# Editing a minibinder against a Nocardia monooxygenase

The starting design was a helical, 83-residue minibinder that rested its fourth and fifth helices and its C-terminal tail against an antibiotic biosynthesis monooxygenase from Nocardia.

Target sequence: MTNLVVVARVSATPADADELERRLRLLSDASKTEPGCLEYEVFRSSEHPERFVSIEKYTDADAFAAHRETEHFHSIGLAQVIPMLATRDIQVYPADSRLG

Starting binder: SIVEEAIRTLESMLRKGYLPPAVFSMLRHLAEKYGERFERYRERILEEIEGMSVSEAYDYLKEFFREEGDEEIAEEFENFYSI

Here is the predicted structure of the unmutated complex.
Amino acid sequence: MTNLVVVARVSATPADADELERRLRLLSDASKTEPGCLEYEVFRSSEHPERFVSIEKYTDADAFAAHRETEHFHSIGLAQVIPMLATRDIQVYPADSRLG
Amino acid sequence: SIVEEAIRTLESMLRKGYLPPAVFSMLRHLAEKYGERFERYRERILEEIEGMSVSEAYDYLKEFFREEGDEEIAEEFENFYSI
């Protein structure tokens, strides 16, 4: 099975940026408890502090599907993070497709 | 056009508070990407989704597209909010 890498680019309004960071940290901390979540790191842009990216890695597609079924994905992701986003662009890649 | 009318309807629902902004953004994305193919579902979806939270709408739409058998739209929807 091929590992999946997720790159989720999200932003909030400048007024909401610090709160988005706090909610993303909650989601990240909870997601790391999943057996199929190999990596989950959240980065805040230095040039555009209202913009964030999460870099996530799951063992396979089944693990990524399980992530979407967790209590924390619903209670933190869907209920707290997603509703406050100004922009989002979420891309999912099979790790085997890397050229380096 | 049919897509432009669908988007105006979604914008009206957003202004009236019937859709969370995240649900509006997702439905607009699907309407723009799939056009008439999305339109065959739009009225049925809008009848059910009014007043739902983001979590409720996510669960509803995930099941809806799977039951319709449109795997491409189902996958696009599921990936749209997978953070």

On binder helix 4, Val54 and Tyr58 lay against the target's Phe73, Leu78 and Pro83, while Lys62 paired with target Glu69. Helix 5 reached the target's Arg68, Ile82 and Arg88, and the tail sat among mostly nonpolar side chains.

All structures and outcomes were computed, not measured, with each effect judged by comparing predicted interfaces. Every candidate was made by editing the baseline, meaning the best binder up to that point.

## 1. Ile83Glu

The binder's last residue, Ile83, touched target Ala8, Leu27, Val81 and Ile90 and made a backbone hydrogen bond to target His67. The predicted outcome for Ile83Glu, against the baseline, was a large loss. The candidate could not be placed reliably, probably because a carboxylate is costly to bury in a greasy pocket.

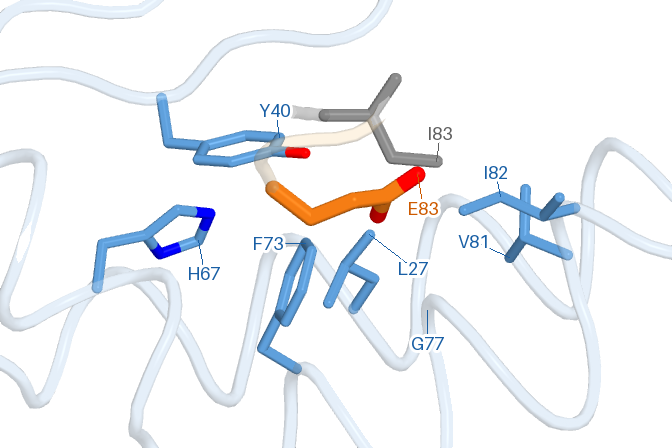
Ile83Glu overlaid on the earlier pose, with the old side chain gray, the new one orange, and target residues including Leu27, His67 and Val81 blue. Here and below, any dashes link polar atoms that lie close in one sampled model; only those that persist from model to model count as bonds in the text.

## 2. Phe80His + Ile83Arg

Binder Phe80 met target Arg88 through packing and a backbone hydrogen bond, while Ile83 occupied its pocket. With Phe80His + Ile83Arg, modelled binding suffered badly, and no dependable pose emerged. Both edits made nonpolar contacts polar, so either could have been responsible.

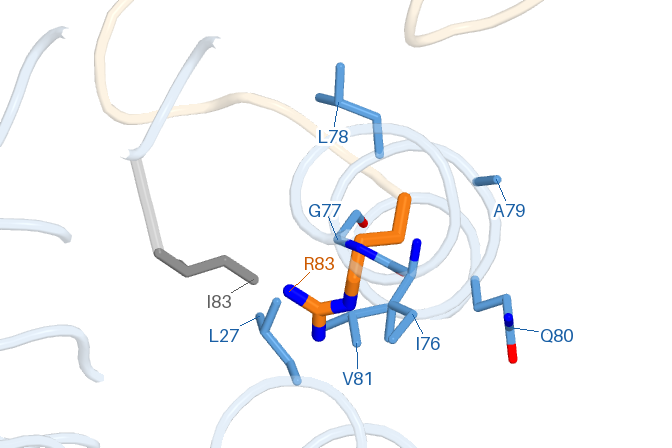
Ile83Arg overlaid on the earlier pose, near target Leu27, Leu78 and Val81.

## 3. Ala22Glu + Ile83Leu

Ala22, on binder helix 2, only grazed target Ile82 and Pro83, whereas Ile83 was tucked into the pocket. In silico, Ala22Glu + Ile83Leu lowered affinity sharply and left the docking uncertain. Leucine's different branching may have fitted poorly, or the glutamate may have brought charge too near a nonpolar surface.

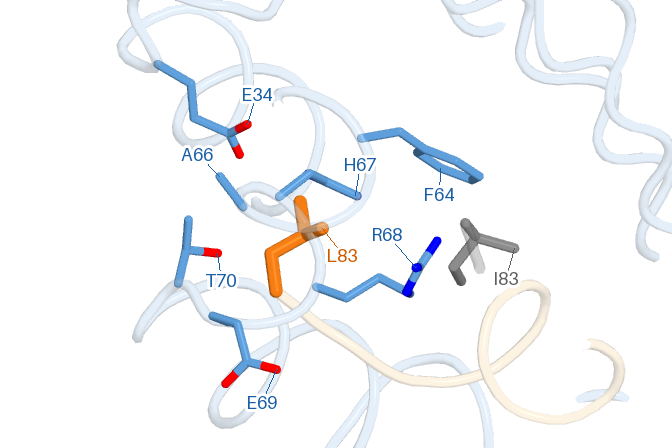
Ile83Leu overlaid on the earlier pose, near target Phe64, His67 and Arg68.

## 4. Ser55Pro + Asp59Glu

On binder helix 4, Ser55 brushed target His74 and Leu78, and Asp59 just reached that histidine. When Ser55Pro + Asp59Glu was applied, predicted binding went up, and the pair entered the baseline.

Pro55 nestled against target Leu78 and Ala79, and Glu59 lay against target His74 and hydrogen-bonded to it, although binder Tyr81 lost its contact with target Arg88. Proline's ring plausibly added nonpolar surface and glutamate's extra carbon added reach, but their contributions were not separated.

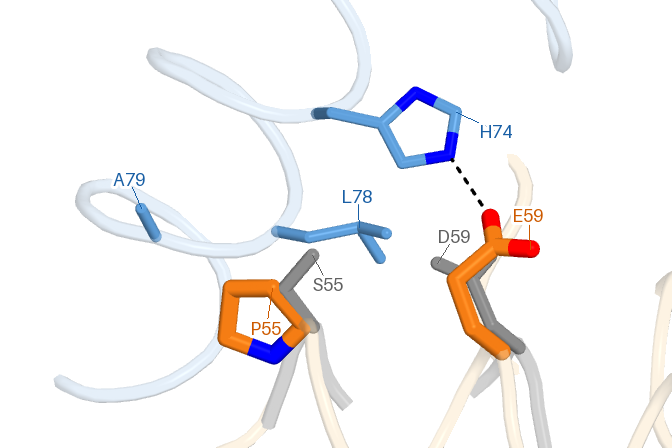
Ser55Pro + Asp59Glu beside target His74, Leu78 and Ala79.

## 5. Tyr58Leu + Ile83Lys

Binder Tyr58 rested on target Phe73 and Leu78, and Ile83 now touched target Leu27 and Ile82, keeping its backbone bond. The computed result for Tyr58Leu + Ile83Lys was a heavy loss, with no trustworthy pose. Charge in the pocket was a likely cause, though an aromatic contact was removed too.

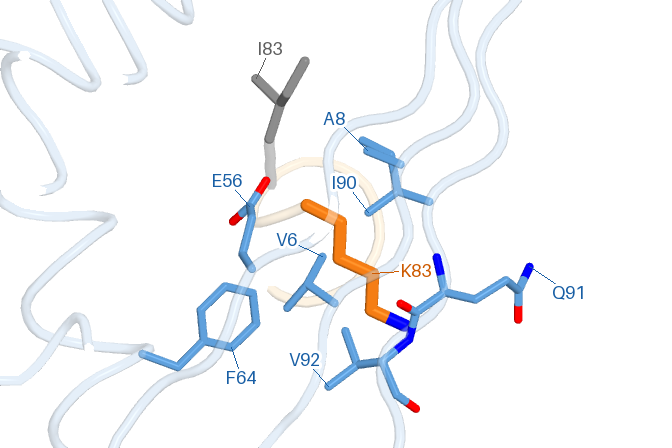
Ile83Lys overlaid on the earlier pose, near target Ala8, Glu56 and Ile90.

## 6. Tyr58His + Tyr81Phe

Both binder tyrosines touched target Leu78, with Tyr58 also meeting target Phe73 and Tyr81 meeting target Ile82. Predicted binding was essentially unaffected by Tyr58His + Tyr81Phe, so the baseline stayed.

Phe81 kept both contacts, suggesting that the hydroxyl there was dispensable. The smaller His58 held only target Leu78, and binder Glu59 lost its hydrogen bond, apparently at little net cost.

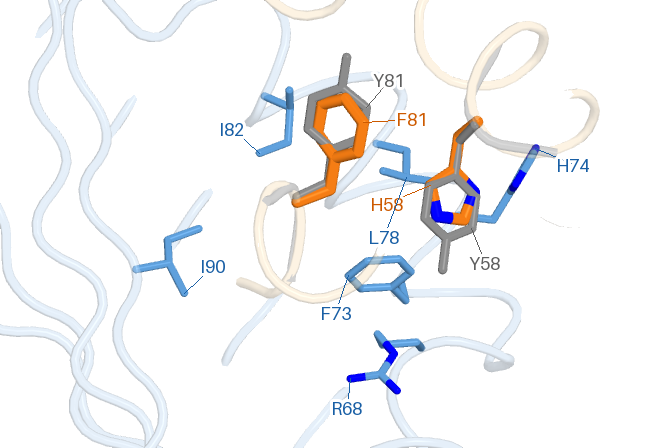
Tyr58His + Tyr81Phe with target Phe73, His74, Leu78 and Ile82.

## 7. Val54Ile + Glu59Lys

Binder Val54 sat against target Leu78, Ile82 and Pro83, and Glu59 hydrogen-bonded to target His74. In silico, Val54Ile + Glu59Lys cut affinity steeply, and the binder had no clear placement. Isoleucine may have crowded a snug site, or the reversed charge may have spoiled the histidine contact.

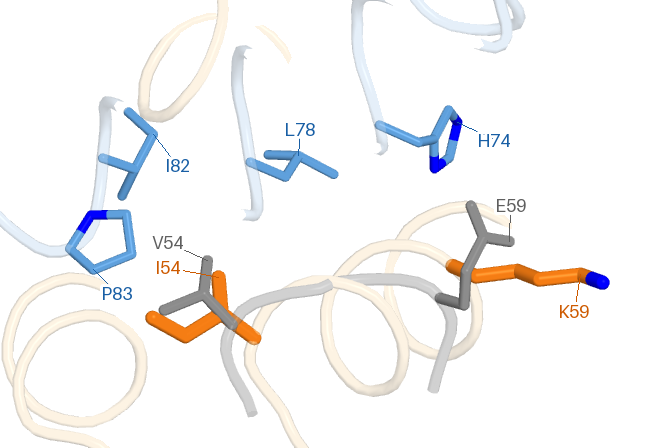
Val54Ile + Glu59Lys with target His74, Leu78, Ile82 and Pro83.

## 8. Glu59Tyr + Ile83Phe

Binder Glu59 engaged target His74, and Ile83 lay against target Leu27 and Ile82. With Glu59Tyr + Ile83Phe applied, expected binding went far down and the pose became doubtful. Phenylalanine was nonpolar but perhaps too bulky for the pocket, while tyrosine removed the carboxylate facing the histidine.

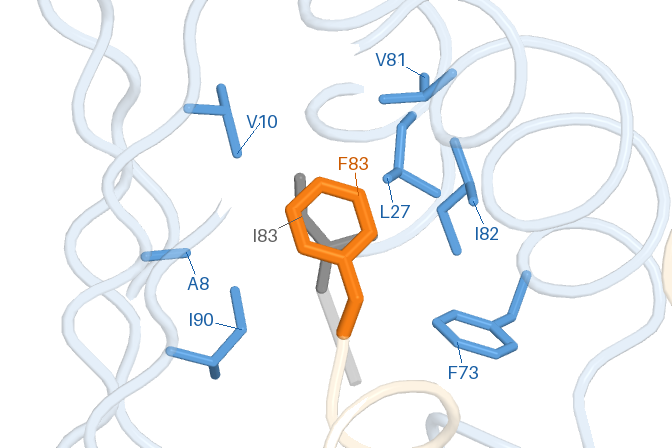
Ile83Phe among target Leu27, Phe73, Val81 and Ile90.

## 9. Phe80Ala

Phe80, on binder helix 5, leaned on target Arg88 and bonded to it through the backbone. Relative to the baseline, the prediction for Phe80Ala was a large loss, without a reliable complex. Alanine can make the same backbone bond, so the missing ring probably mattered, as aromatic faces pack well against arginine.

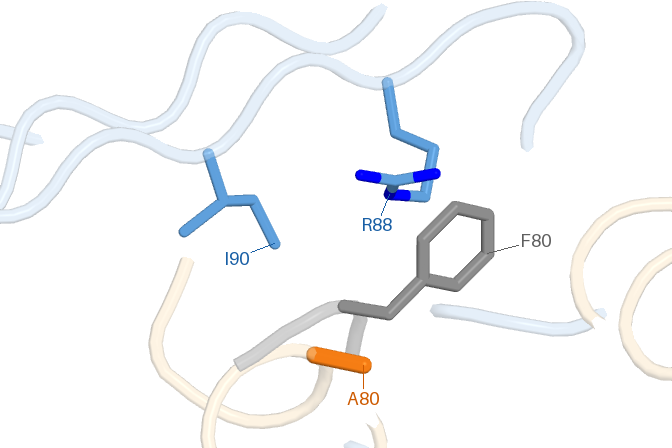
Phe80Ala overlaid on the earlier pose, beside target Arg88 and Ile90.

## 10. Ser82Tyr

Ser82, in the binder's tail, touched target Phe64. Under Ser82Tyr, modelled binding suffered severely, and no convincing arrangement appeared. A large ring here may have lacked room and kept the neighbouring Ile83 from seating.

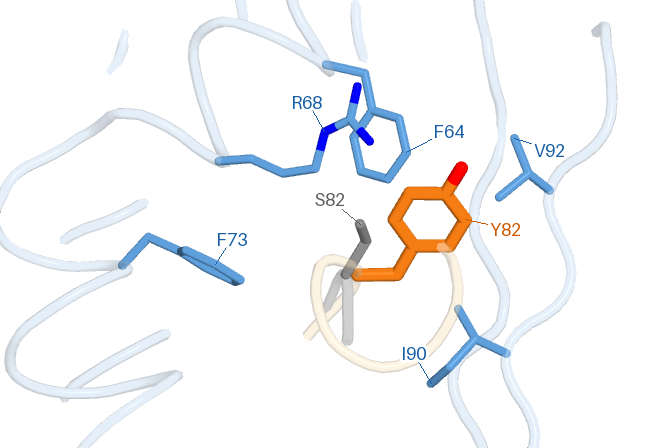
Ser82Tyr near target Phe64, Arg68 and Phe73.

## 11. Met26Ala + Tyr81Phe

Met26, on binder helix 2, had no consistent target contact, while Tyr81 touched target Leu78 and Ile82. In silico, Met26Ala + Tyr81Phe raised affinity, and both edits were kept.

Ala26 stayed off the interface and Phe81 had the same partners, so the contacts did not explain the gain. Shedding a hydroxyl could suit this nonpolar patch, but Tyr81Phe had brought no net benefit in candidate 6. Either Tyr58His had masked it or Met26Ala contributed from within the binder.

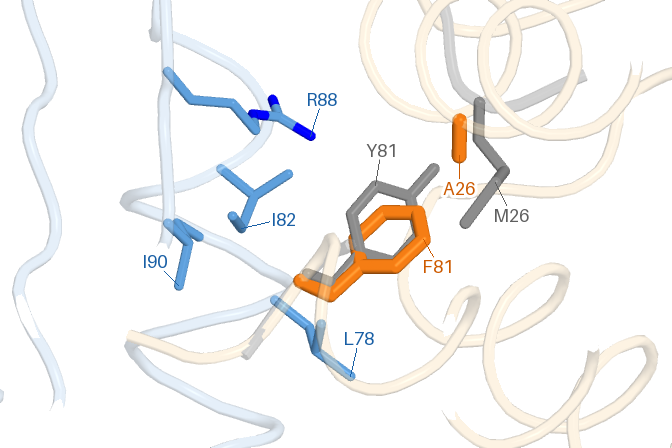
Met26Ala + Tyr81Phe, with target Leu78, Ile82, Arg88 and Ile90.

## 12. Pro55Lys + Tyr58Ser

Binder Pro55 covered target Leu78 and Ala79, and Tyr58 covered target Phe73 and Leu78. When Pro55Lys + Tyr58Ser was applied, predicted binding plunged and the docking was unresolved. Together, the polar replacements probably stripped away much of the packing around target Leu78.

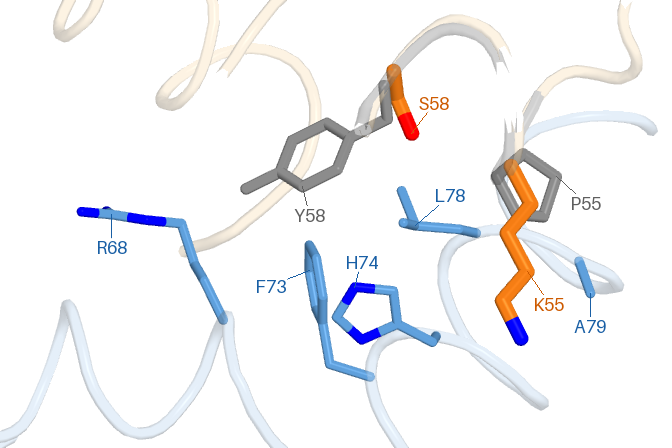
Pro55Lys + Tyr58Ser overlaid on the earlier pose, near target Phe73, Leu78 and Ala79.

## 13. Leu19Ile + Ala57Ile

Neither Leu19, in a binder loop, nor Ala57, on helix 4, made lasting contact with the target. The computed outcome for Leu19Ile + Ala57Ile was a gain, making this the baseline. Neither isoleucine engaged the target, so the contacts offered no explanation. Firmer internal packing behind helix 4 was one possibility.

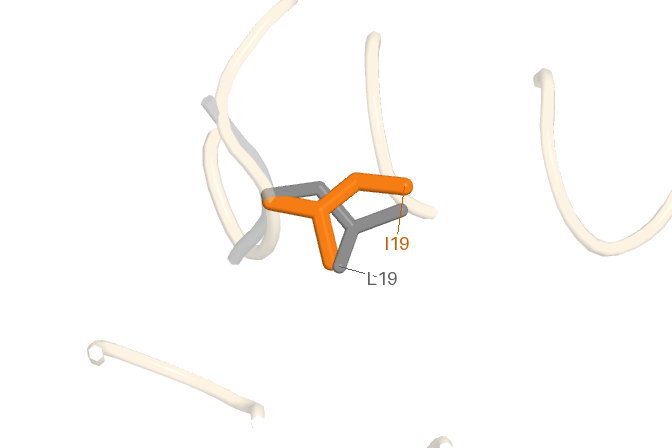
Leu19Ile, with no target residue near enough to draw.

## 14. Pro20Val

Binder Pro20 lay in a loop off the interface. With Pro20Val, predicted binding suffered greatly. Valine also stayed clear of the target, but binder Phe80 lost its packing against target Arg88, and binder Glu78 came close to the like-charged target Glu69. Losing proline's rigidity may have shifted how helix 5 was presented.

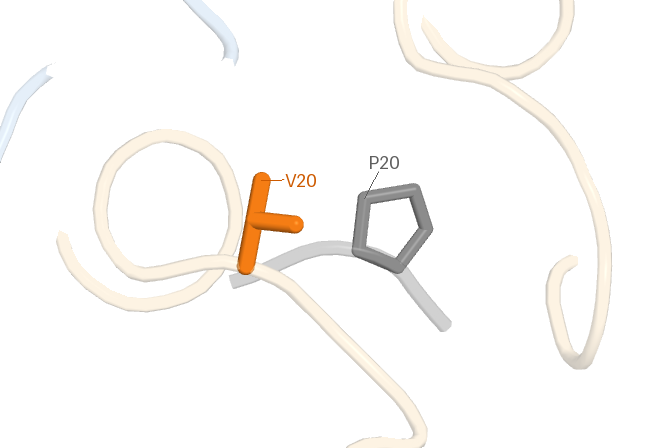
Pro20Val, with no target residue within drawing range.

## 15. Glu32Arg + Asn79Asp

Glu32, on binder helix 2, had no regular target partner, while Asn79 on helix 5 hydrogen-bonded to target Arg68. In silico, Glu32Arg + Asn79Asp greatly lowered affinity.

Yet Asp79 formed a salt bridge with that arginine, and binder Ser82 gained a hydrogen bond to it. These contacts did not account for the loss, which might have come from the charge reversal at position 32 or the cost of desolvating aspartate.

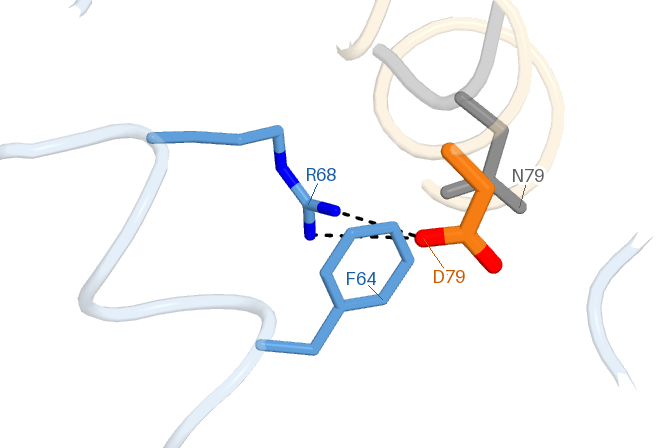
Asn79Asp beside target Phe64 and Arg68.

## 16. Ser82Trp + Ile83Ser

In this baseline, binder Ser82 touched target Phe64 and Arg68, and Ile83 was surrounded by target Leu27, Gly77, Val81, Ile82 and Ile90. With Ser82Trp + Ile83Ser applied, modelled binding fell steeply, leaving no credible pose. The pair likely put bulk where space was short while emptying the pocket.

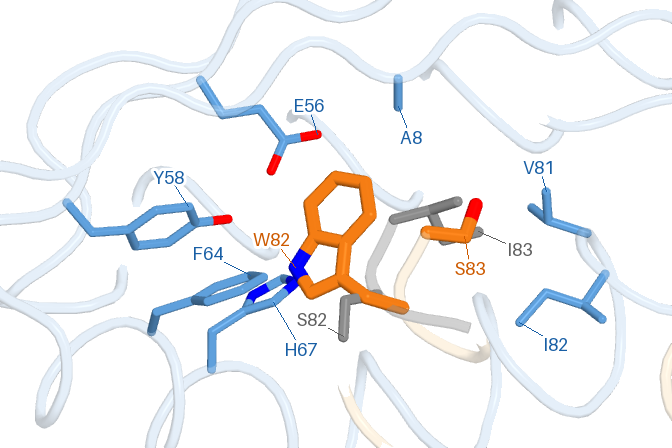
Ser82Trp + Ile83Ser near target Phe64, His67, Val81 and Ile82.

## 17. Tyr58Lys + Asn79Gln

Binder Tyr58 lay on target Phe73 and Leu78, and Asn79 bonded to target Arg68. Against the baseline, Tyr58Lys + Asn79Gln was a major predicted loss, with the binder's position uncertain. Lysine probably replaced the ring poorly, and the longer glutamine may have misplaced the amide.

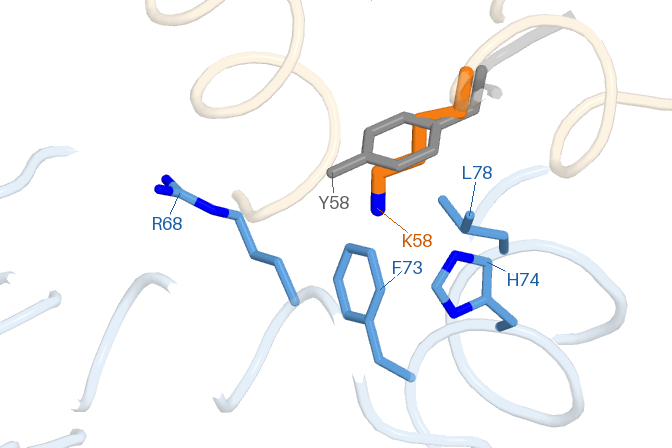
Tyr58Lys overlaid on the earlier pose, near target Phe73, His74 and Leu78.

## 18. Glu78Met

Glu78, on binder helix 5, lay along target Arg68 and formed a salt bridge with it. With Glu78Met, computed binding improved, and the edit was carried forward.

Methionine gave up the charge pair but kept the packing, while binder Glu75 made a salt bridge to the same arginine. A flexible nonpolar chain may have suited arginine's aliphatic stem better than another acid did.

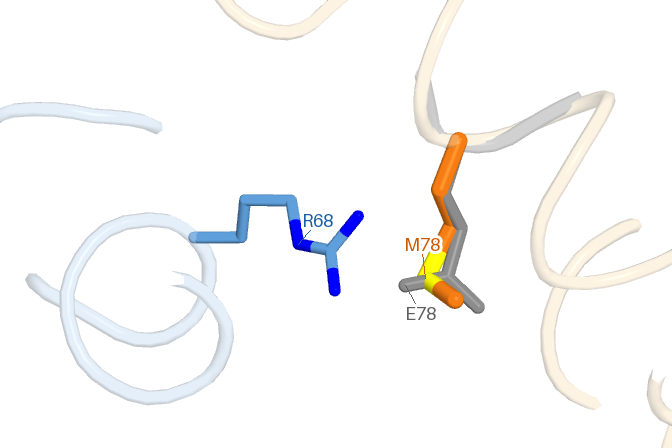
Glu78Met beside target Arg68.

## 19. Glu43Asp + Phe80Ala

Glu43, on binder helix 3, made no sustained target contact, and Phe80 rested on target Arg88. In silico, Glu43Asp + Phe80Ala lowered affinity, so the baseline stood.

Ala80 made a backbone hydrogen bond to that arginine but lacked the packing, while binder Ser82 picked up contact with target Arg68. Given candidate 9, the lost ring was the likelier cause.

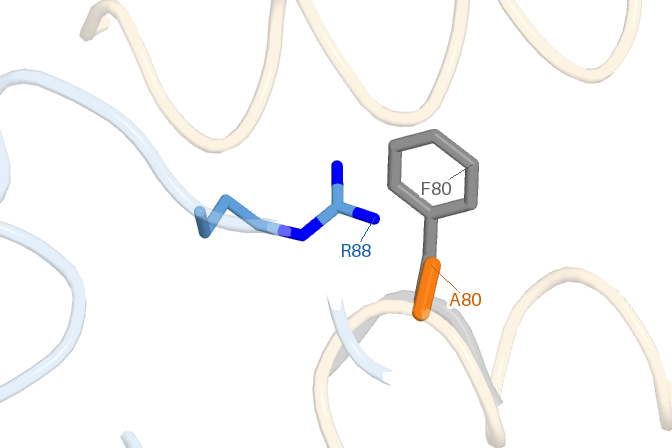
Phe80Ala beside target Arg88.

## The best design and what the target wanted

Candidate 18 was the best overall, carrying Leu19Ile + Met26Ala + Ser55Pro + Ala57Ile + Asp59Glu + Glu78Met + Tyr81Phe. Its predicted binding was far better than the starting design's, and its interface was modelled with confidence.

Final binder: SIVEEAIRTLESMLRKGYIPPAVFSALRHLAEKYGERFERYRERILEEIEGMSVPEIYEYLKEFFREEGDEEIAEEFMNFFSI

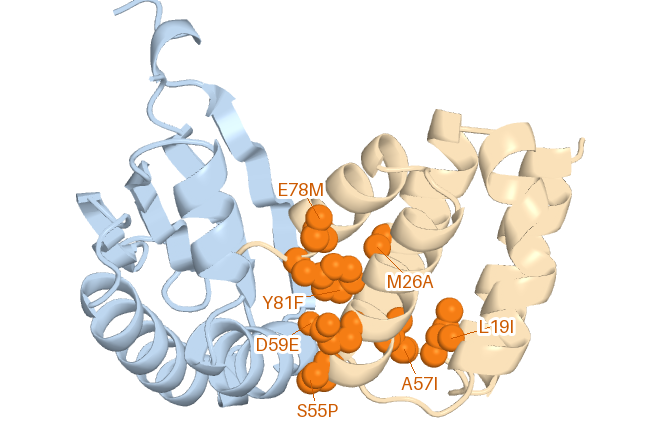
The whole final complex, with the target pale blue, the binder pale orange, and side chains that differ from the start as orange spheres.

The predictions favored nonpolar cover around target Leu78, supplied by binder Val54, Pro55, Tyr58 and Phe81. A ring seemed useful at position 58, where histidine was tolerated but candidates with leucine, serine or lysine fared far worse, each alongside a second edit. Binder position 80 did best with its aromatic ring against target Arg88.

In the binder's tail, they favored a small Ser82 followed by Ile83, with its side chain near target Leu27 and a backbone bond to target His67. Every candidate that replaced this isoleucine lost heavily, although only glutamate was tried alone.

Polar contacts bordered these patches: binder Glu59 with target His74, Lys62 with target Glu69, and Glu75 and Asn79 with target Arg68, against which Met78 did better than an acid. The predictions argued against charge in the nonpolar sites, bulk at binder position 82, trimming Phe80, swapping out the loop's Pro20, and assuming that another salt bridge would help.